# Mutating a minibinder against a mycobacterial NlpC/P60 protein

The target is an NlpC/P60 domain-containing protein from Mycobacterium.

Target sequence: MTGSIVEQARADAAVTPATPMAQREAIRRRVARLRAQQAHVLSARLRARRHRAALRALWYRMSRYGNRATGARAGIAVRAALSRLGCPYVWGATGPGQFDCSGLVQWAYAQAGIQLERTTYQQIRDGIAVPRSQVRPGDLVFPHPGHVQLAIGNNLVVEAPYSGASVRVSRLGSDVQIRRPL

Starting binder sequence: MKLKNENDEWDFLIMAYLLVYAMMSMDDEDEFDEYKEKSFKKIAKKLGMTVDDVRELYEEVEKE

All structures and binding outcomes described here come from computation, and none has been measured.

## 1. Glu64 to Gln

Consider Glu64 to Gln in the starting binder, which serves as the first template. It leaves predicted binding about the same. Glu64, at the binder's C-terminus, forms a salt bridge with target Arg61, whereas the neutral Gln rests against target Ala57. Binder Tyr21 also loses its hydrogen bond to the backbone of target Gly86. Neither lost interaction seems essential here, and the template is unchanged.

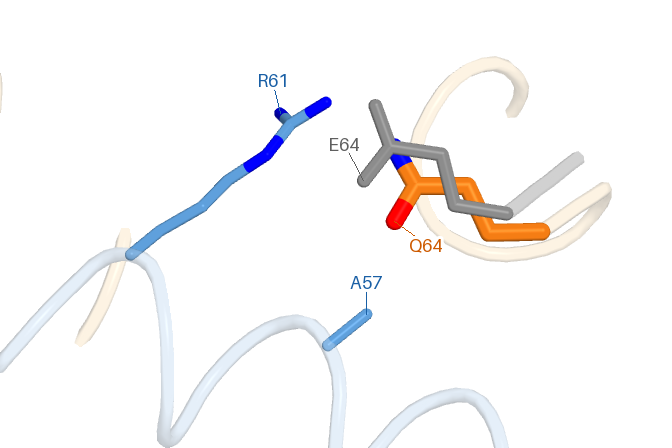
Binder Glu64 to Gln near target Ala57 and Arg61, with the old side chain in gray, the new one in orange and target residues in blue. Dashes in these pictures mark polar contacts in a single prediction; the text counts only contacts that most of the models share.

## 2. Glu9 to Asp and Tyr21 to Phe

With Glu9 to Asp and Tyr21 to Phe, binding is expected to decrease relative to the template. Both lie in the binder's first helix. The shorter Asp9 still touches target Tyr65 but no longer hydrogen-bonds to it. Phe21 keeps contact with target Leu85 and adds Leu55, but has no hydroxyl to offer the Gly86 backbone. The binder also shifts on the target. The two effects cannot be separated, and neither mutation is kept.

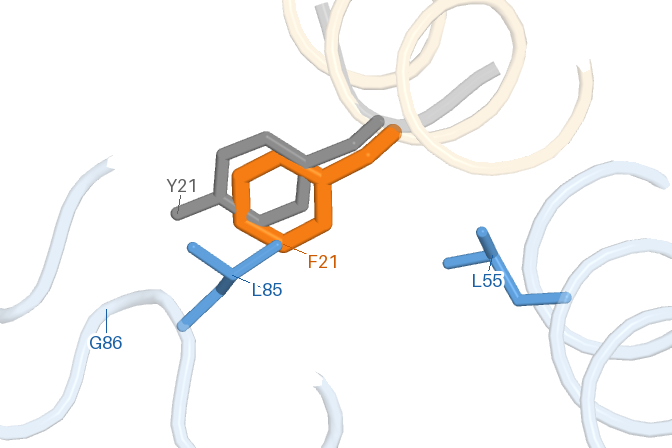
Binder Tyr21 to Phe, with target Leu55, Leu85 and Gly86.

## 3. Tyr21 to Thr

The binder bearing Tyr21 to Thr is predicted to underperform the template by a wide margin. It cannot be placed reliably on the target, so its contacts are unknown. Thr has a hydroxyl, but is probably too short to reach target Leu85 and Gly86 as Tyr does. Tyr21 stays.

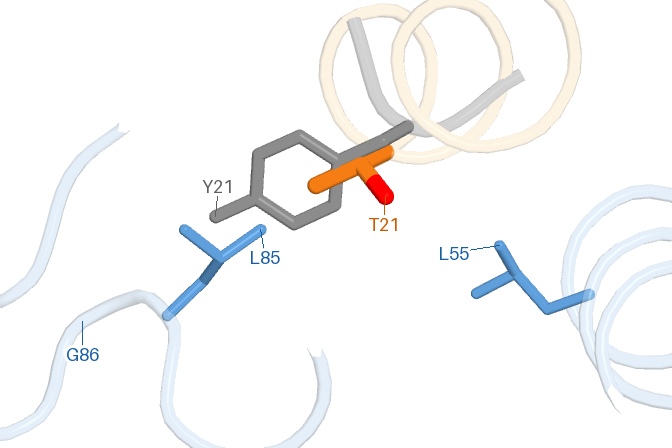
Binder Tyr21 to Thr, shown with target Leu55, Leu85 and Gly86.

## 4. Glu6 to Asp and Ile43 to Leu

Take Glu6 to Asp together with Ile43 to Leu. The pair helps predicted binding. In the first helix, Asp6 preserves the salt bridge to target Arg68 and lies against target Tyr65, where Glu lay against Arg68 itself. In the second helix, Ile43 has no consistent target contact, and Leu only grazes target Asn154.

Elsewhere, binder Met23 meets target His51, while binder Met15 leaves target Asn154 and binder Glu29 loses its salt bridge to target Arg47. The gain cannot be assigned to either mutation alone. This variant becomes the template.

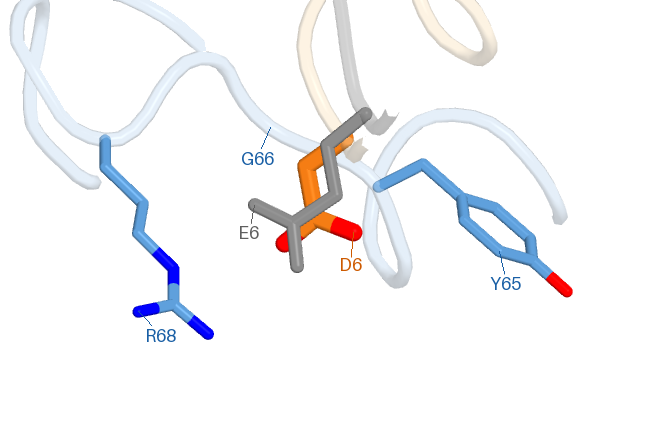
Binder Glu6 to Asp, with target Tyr65, Gly66 and Arg68.

## 5. Met1 to Leu and Lys46 to Met

Once Met1 to Leu and Lys46 to Met are introduced, binding is expected to fall far below that of the template. The N-terminal Met1 has no lasting target contact, and Leu merely brushes target Arg61. In the second helix, Lys46 hydrogen-bonds to target Asn154, while the nonpolar Met only leans on it.

Binder Tyr17 also loses a hydrogen bond to the backbone of target Leu82, and binder Tyr21 parts from target Leu55. A less well seated first helix may contribute, though it is unclear which mutation is responsible. Both are dropped.

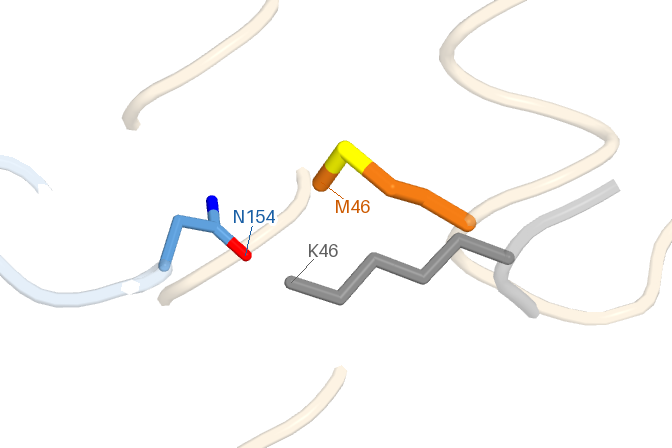
Binder Lys46 to Met beside target Asn154, with the old binder superimposed on the new pose.

## 6. Leu13 to Asp

The binder bearing Leu13 to Asp falls far short of the template in predicted binding. Leu13, in the first helix, nestles among target Arg61, Met62 and Tyr65, and the variant finds no dependable binding position. Although an arginine is nearby, the site probably needs a hydrocarbon side chain, since stripping water from a carboxylate is costly. Leu13 stays.

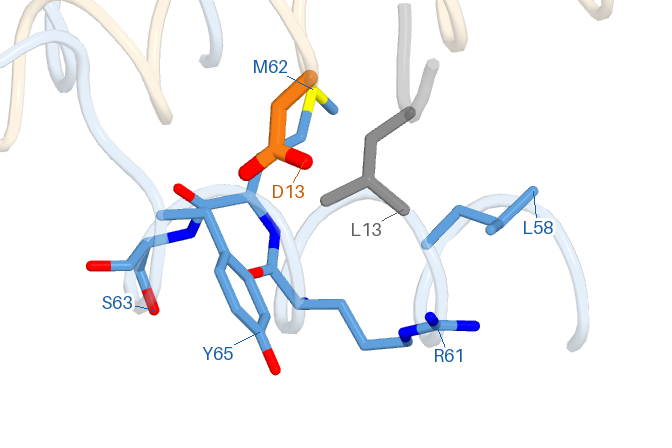
Binder Leu13 to Asp, overlaid on the template's pose, with target Leu58, Arg61, Met62 and Tyr65.

## 7. Asp6 to Ile

Consider Asp6 to Ile. It hurts predicted binding. Asp6 touches target Tyr65 and pairs with the positive charge of target Arg68. Ile lies against Arg68 and Ala69 but cannot form a salt bridge. Both Glu and Asp make that bridge, which suggests that charge matters more here than nonpolar contact. Asp6 is retained.

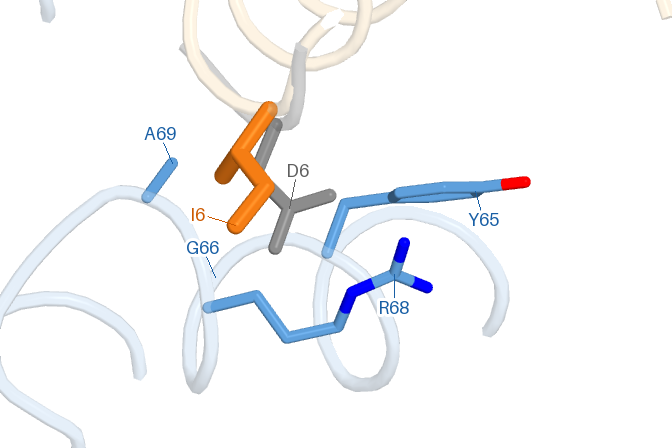
Binder Asp6 to Ile, with target Tyr65, Arg68 and Ala69.

## 8. Ser25 to Thr

With Ser25 to Thr, binding is expected to increase relative to the template. Neither residue makes sustained contact with the target from this position in the first helix, so the contacts do not explain the gain. An effect of the added methyl group on the binder's own structure is possible. Thr25 joins Asp6 and Leu43 in the new template.

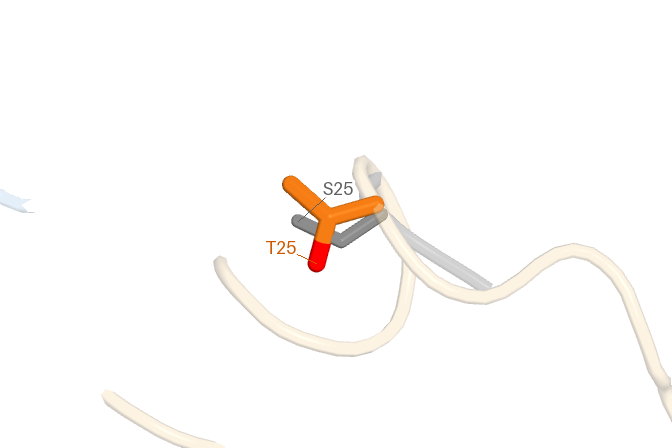
Binder Ser25 to Thr, with no target residue near enough to be shown.

## 9. Lys46 to Asn and Glu56 to Lys

The binder bearing Lys46 to Asn and Glu56 to Lys is predicted to perform like the template. Asn46 gives up the hydrogen bond to target Asn154 and only skims that residue and Asn155. Position 56, in the third helix, has no regular target partner with either charge. Binder Lys42 gains a hydrogen bond to the backbone of target Asn154, which may compensate, while binder Glu64 loses its salt bridge to target Arg61. The template stands.

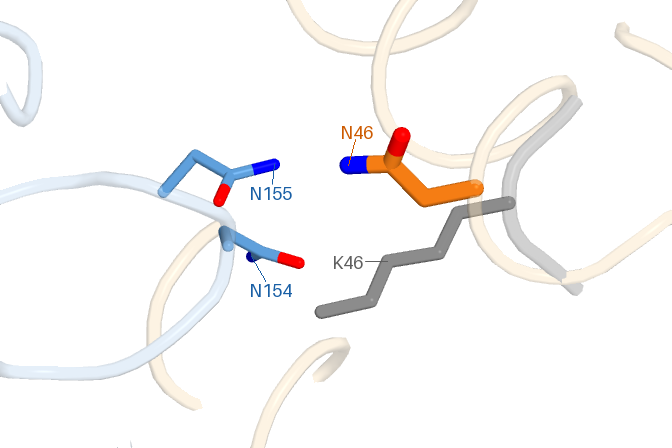
Binder Lys46 to Asn, with target Asn154 and Asn155.

## 10. Met23 to Ser and Val61 to Trp

Take Met23 to Ser together with Val61 to Trp. The pair greatly hurts predicted binding. In the first helix, Ser23 replaces the packing of Met against target His51 with a hydrogen bond. In the third, Trp61 touches target Leu58, as the much smaller Val does.

Binder Asp6 gains contact with target Ala69, but binder Tyr21 loses both target Leu55 and its bond to the Gly86 backbone. The changes in size may unsettle the first helix, although neither mutation is tested alone. Neither is kept.

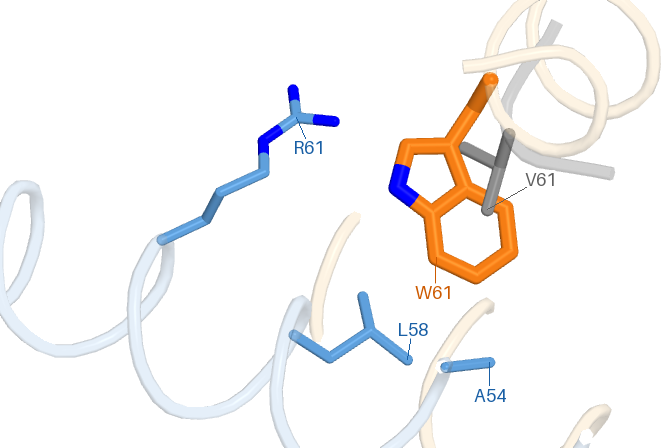
Binder Val61 to Trp, with target Ala54, Leu58 and Arg61.

## 11. Asn7 to Gln and Val61 to Trp

Once Asn7 to Gln and Val61 to Trp are combined, binding is expected to decrease relative to the template. Asn7, in the first helix, touches target Ala69, and the longer Gln hydrogen-bonds to its backbone. Trp61 again meets target Leu58. Binder Tyr21 gains a bond to the backbone of target Leu85, but binder Tyr17 loses target Trp59 and its bond to the Leu82 backbone.

Both variants containing Trp61 fare poorly, which casts suspicion on its bulk without proving it the cause. The template is unchanged.

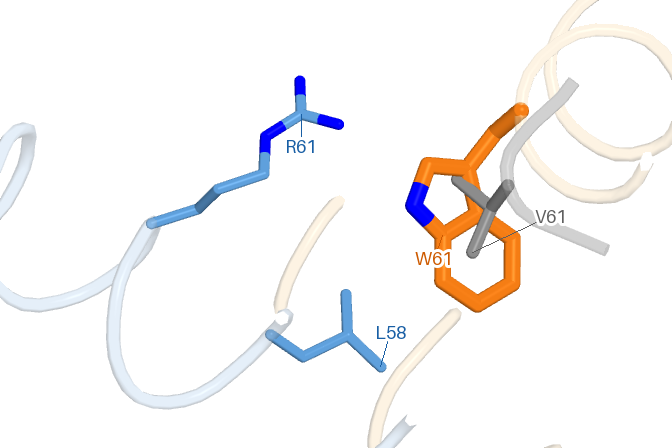
Binder Val61 to Trp, beside target Leu58 and Arg61.

## 12. Tyr21 to Ile

The binder bearing Tyr21 to Ile is predicted to underperform the template severely. Ile keeps contact with target Leu55 but loses Leu85 and the hydrogen bond to the Gly86 backbone. Binder Tyr17 and Glu64 also lose their polar links to target Leu82 and Arg61, respectively. Together with the Thr variant, this suggests that a short, branched side chain cannot replace the reach of the phenol ring. Tyr21 stays.

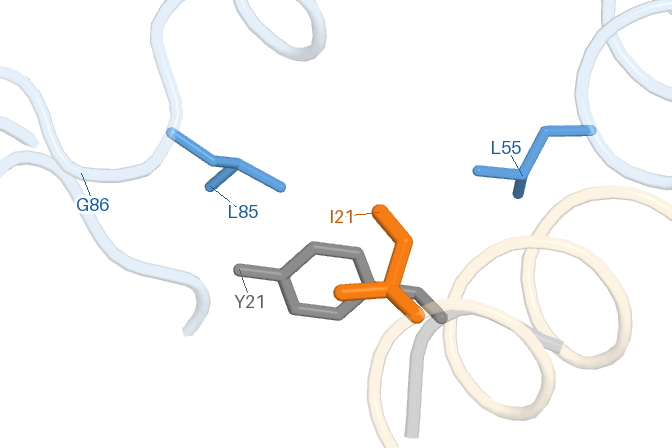
Binder Tyr21 to Ile, with target Leu55, Leu85 and Gly86.

## 13. Ala16 to Val and Lys46 to Asn

Consider Ala16 to Val with Lys46 to Asn. Together they hurt predicted binding. Val16, in the first helix, touches target Leu58 as Ala does. Asn46 here hydrogen-bonds to target Asn155 as well as Asn154. However, binder Tyr17 loses its bond to target Leu82, and binder Tyr21 loses target Leu55.

Since Asn46 is tolerated in variant 9, crowding by Val16 is a plausible cause, though no variant isolates it. Both mutations are dropped.

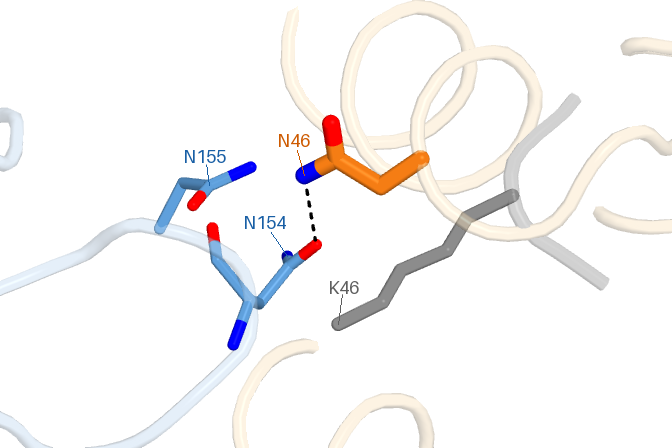
Binder Lys46 to Asn, beside target Asn154 and Asn155.

## 14. Ala16 to Tyr

With Ala16 to Tyr, binding is expected to drop steeply relative to the template. Ala16 sits against target Leu58, whereas Tyr contacts target His51, Ala54 and Leu55, and the binder moves. Binder Asp6 and Glu9 leave target Tyr65, and binder Trp10 trades target Gly66 for Trp59. The ring appears too large for the original fit, so its new contacts come at the price of displacing the helix. Ala16 stays.

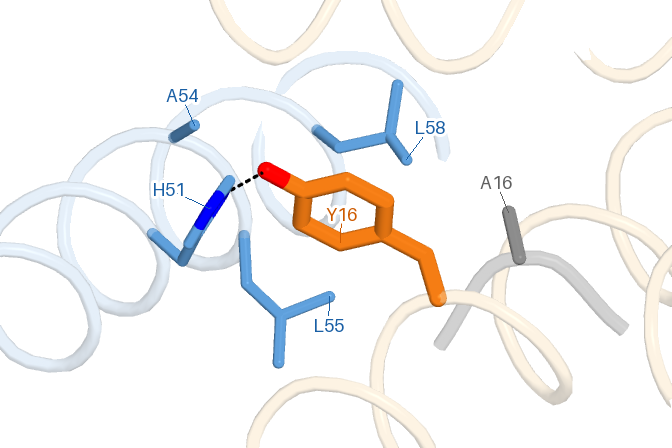
Binder Ala16 to Tyr, with target His51, Ala54, Leu55 and Leu58.

## 15. Trp10 to Leu

The binder bearing Trp10 to Leu trails far behind the template in predicted binding. From the first helix, Trp10 fits among target Met62, Tyr65, Gly66, Ala69, Val78 and Pro137 and hydrogen-bonds to the backbone of Ile152. The variant yields no trustworthy arrangement with the target. Leu is hydrophobic, but lacks the broad surface and ring NH that probably make Trp an anchor. Trp10 is retained.

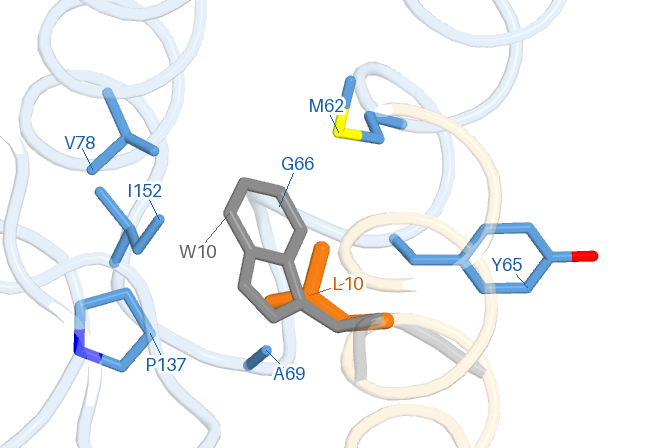
Binder Trp10 to Leu, overlaid on the template's pose, with target Met62, Tyr65, Val78, Pro137 and Ile152.

## 16. Glu9 to Lys

Take Glu9 to Lys. It makes no appreciable difference to predicted binding. In the current template, Glu9 lies against target Tyr65 without a hydrogen bond, and Lys does likewise. Tolerance of a reversed charge suggests that the contact uses the methylene groups common to both. The template keeps Glu9.

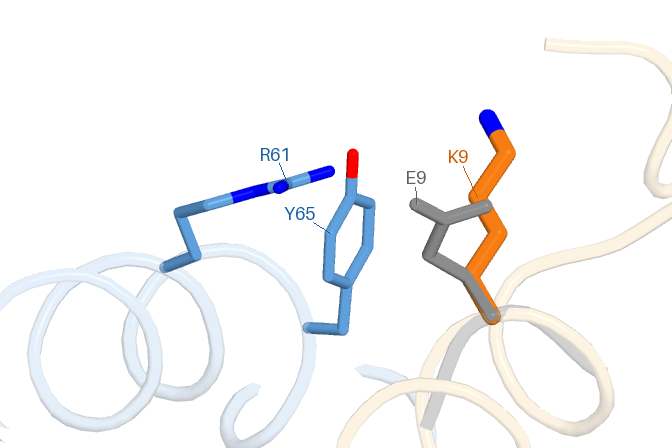
Binder Glu9 to Lys, with target Arg61 and Tyr65.

## 17. Tyr17 to Ile

Once Tyr17 to Ile is introduced, binding is expected to decrease relative to the template. Tyr17, midway along the first helix, contacts target Leu55, Leu58, Trp59, Met62 and Leu82 and hydrogen-bonds to the Leu82 backbone. Ile retains only Leu58, Trp59 and Met62, and binder Tyr21 loses its bond to target Gly86. Binder Trp10 picks up target Thr70 and Gly75, apparently too little to offset the missing ring and hydroxyl. Tyr17 stays.

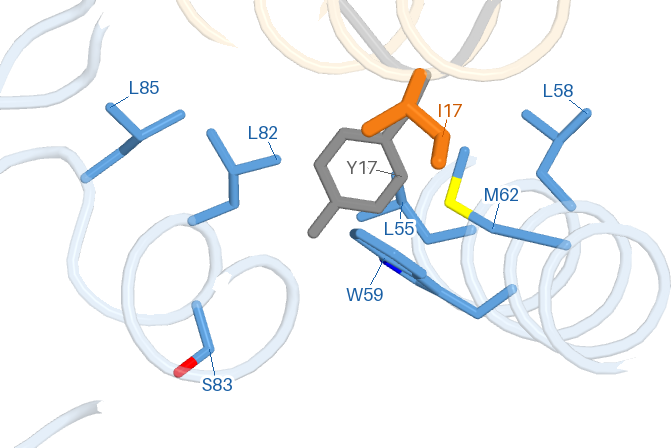
Binder Tyr17 to Ile, with target Leu55, Leu58, Trp59, Met62 and Leu82.

## 18. Glu9 to Met

The binder bearing Glu9 to Met is predicted to perform much like the template. Met rests against target Tyr65, as Glu and Lys do. Negative, positive and neutral side chains of comparable length thus seem interchangeable here. The mutation is not carried forward.

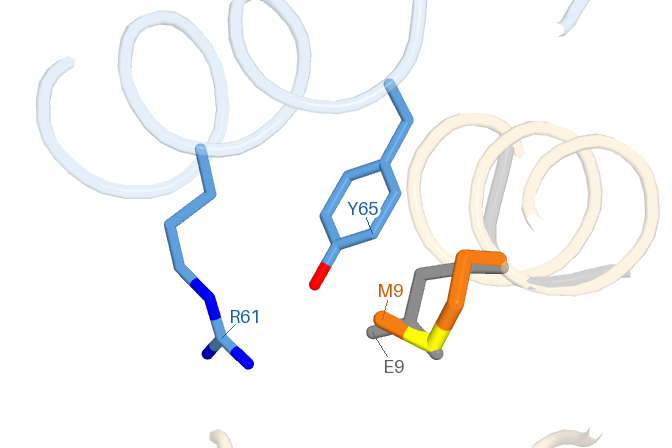
Binder Glu9 to Met, with target Arg61 and Tyr65.

## The resulting design

The best design carries Glu6 to Asp, Ser25 to Thr and Ile43 to Leu, and is predicted to bind far better than the starting binder, with a confidently modelled interface.

Final binder sequence: MKLKNDNDEWDFLIMAYLLVYAMMTMDDEDEFDEYKEKSFKKLAKKLGMTVDDVRELYEEVEKE

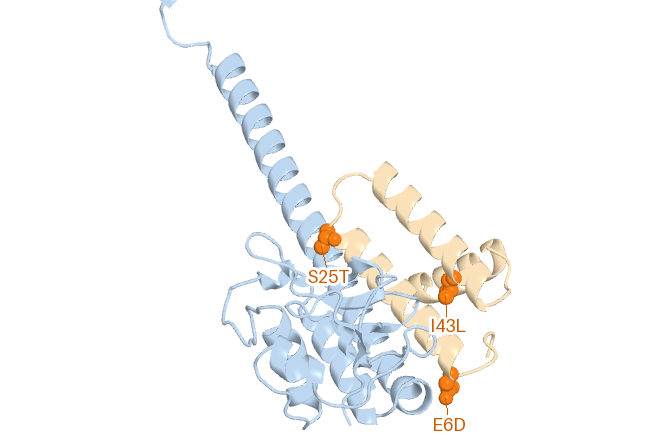
The final complex, with the target in pale blue, the binder in pale orange and side chains that differ from the start as orange spheres.

## What this target asks of a binder

The predictions favor a helix that lays large aromatic side chains along the target's hydrophobic surface. Binder Trp10, Tyr17 and Tyr21 each combine packing with a hydrogen bond to the target backbone, at Ile152, Leu82 and Gly86 respectively. Between them, the favored residues are a nonpolar Leu at position 13 and a small Ala at position 16, facing target Leu58. Binder position 6 is best acidic, to pair with target Arg68.

Binder position 9 accepts long side chains regardless of charge, and position 64 can do without its salt bridge. Thr is favored at position 25 for reasons the contacts do not reveal, while Leu43 is supported only in combination with Asp6.

The predictions argue against shrinking the aromatic anchors, placing Asp at position 13 or adding bulk at position 16. Less certainly, because they are tried only alongside other mutations, Trp61 and Met46 are also best avoided in the binder. New hydrogen bonds at the edge of the interface do not appear to repay a disturbance of its aromatic core.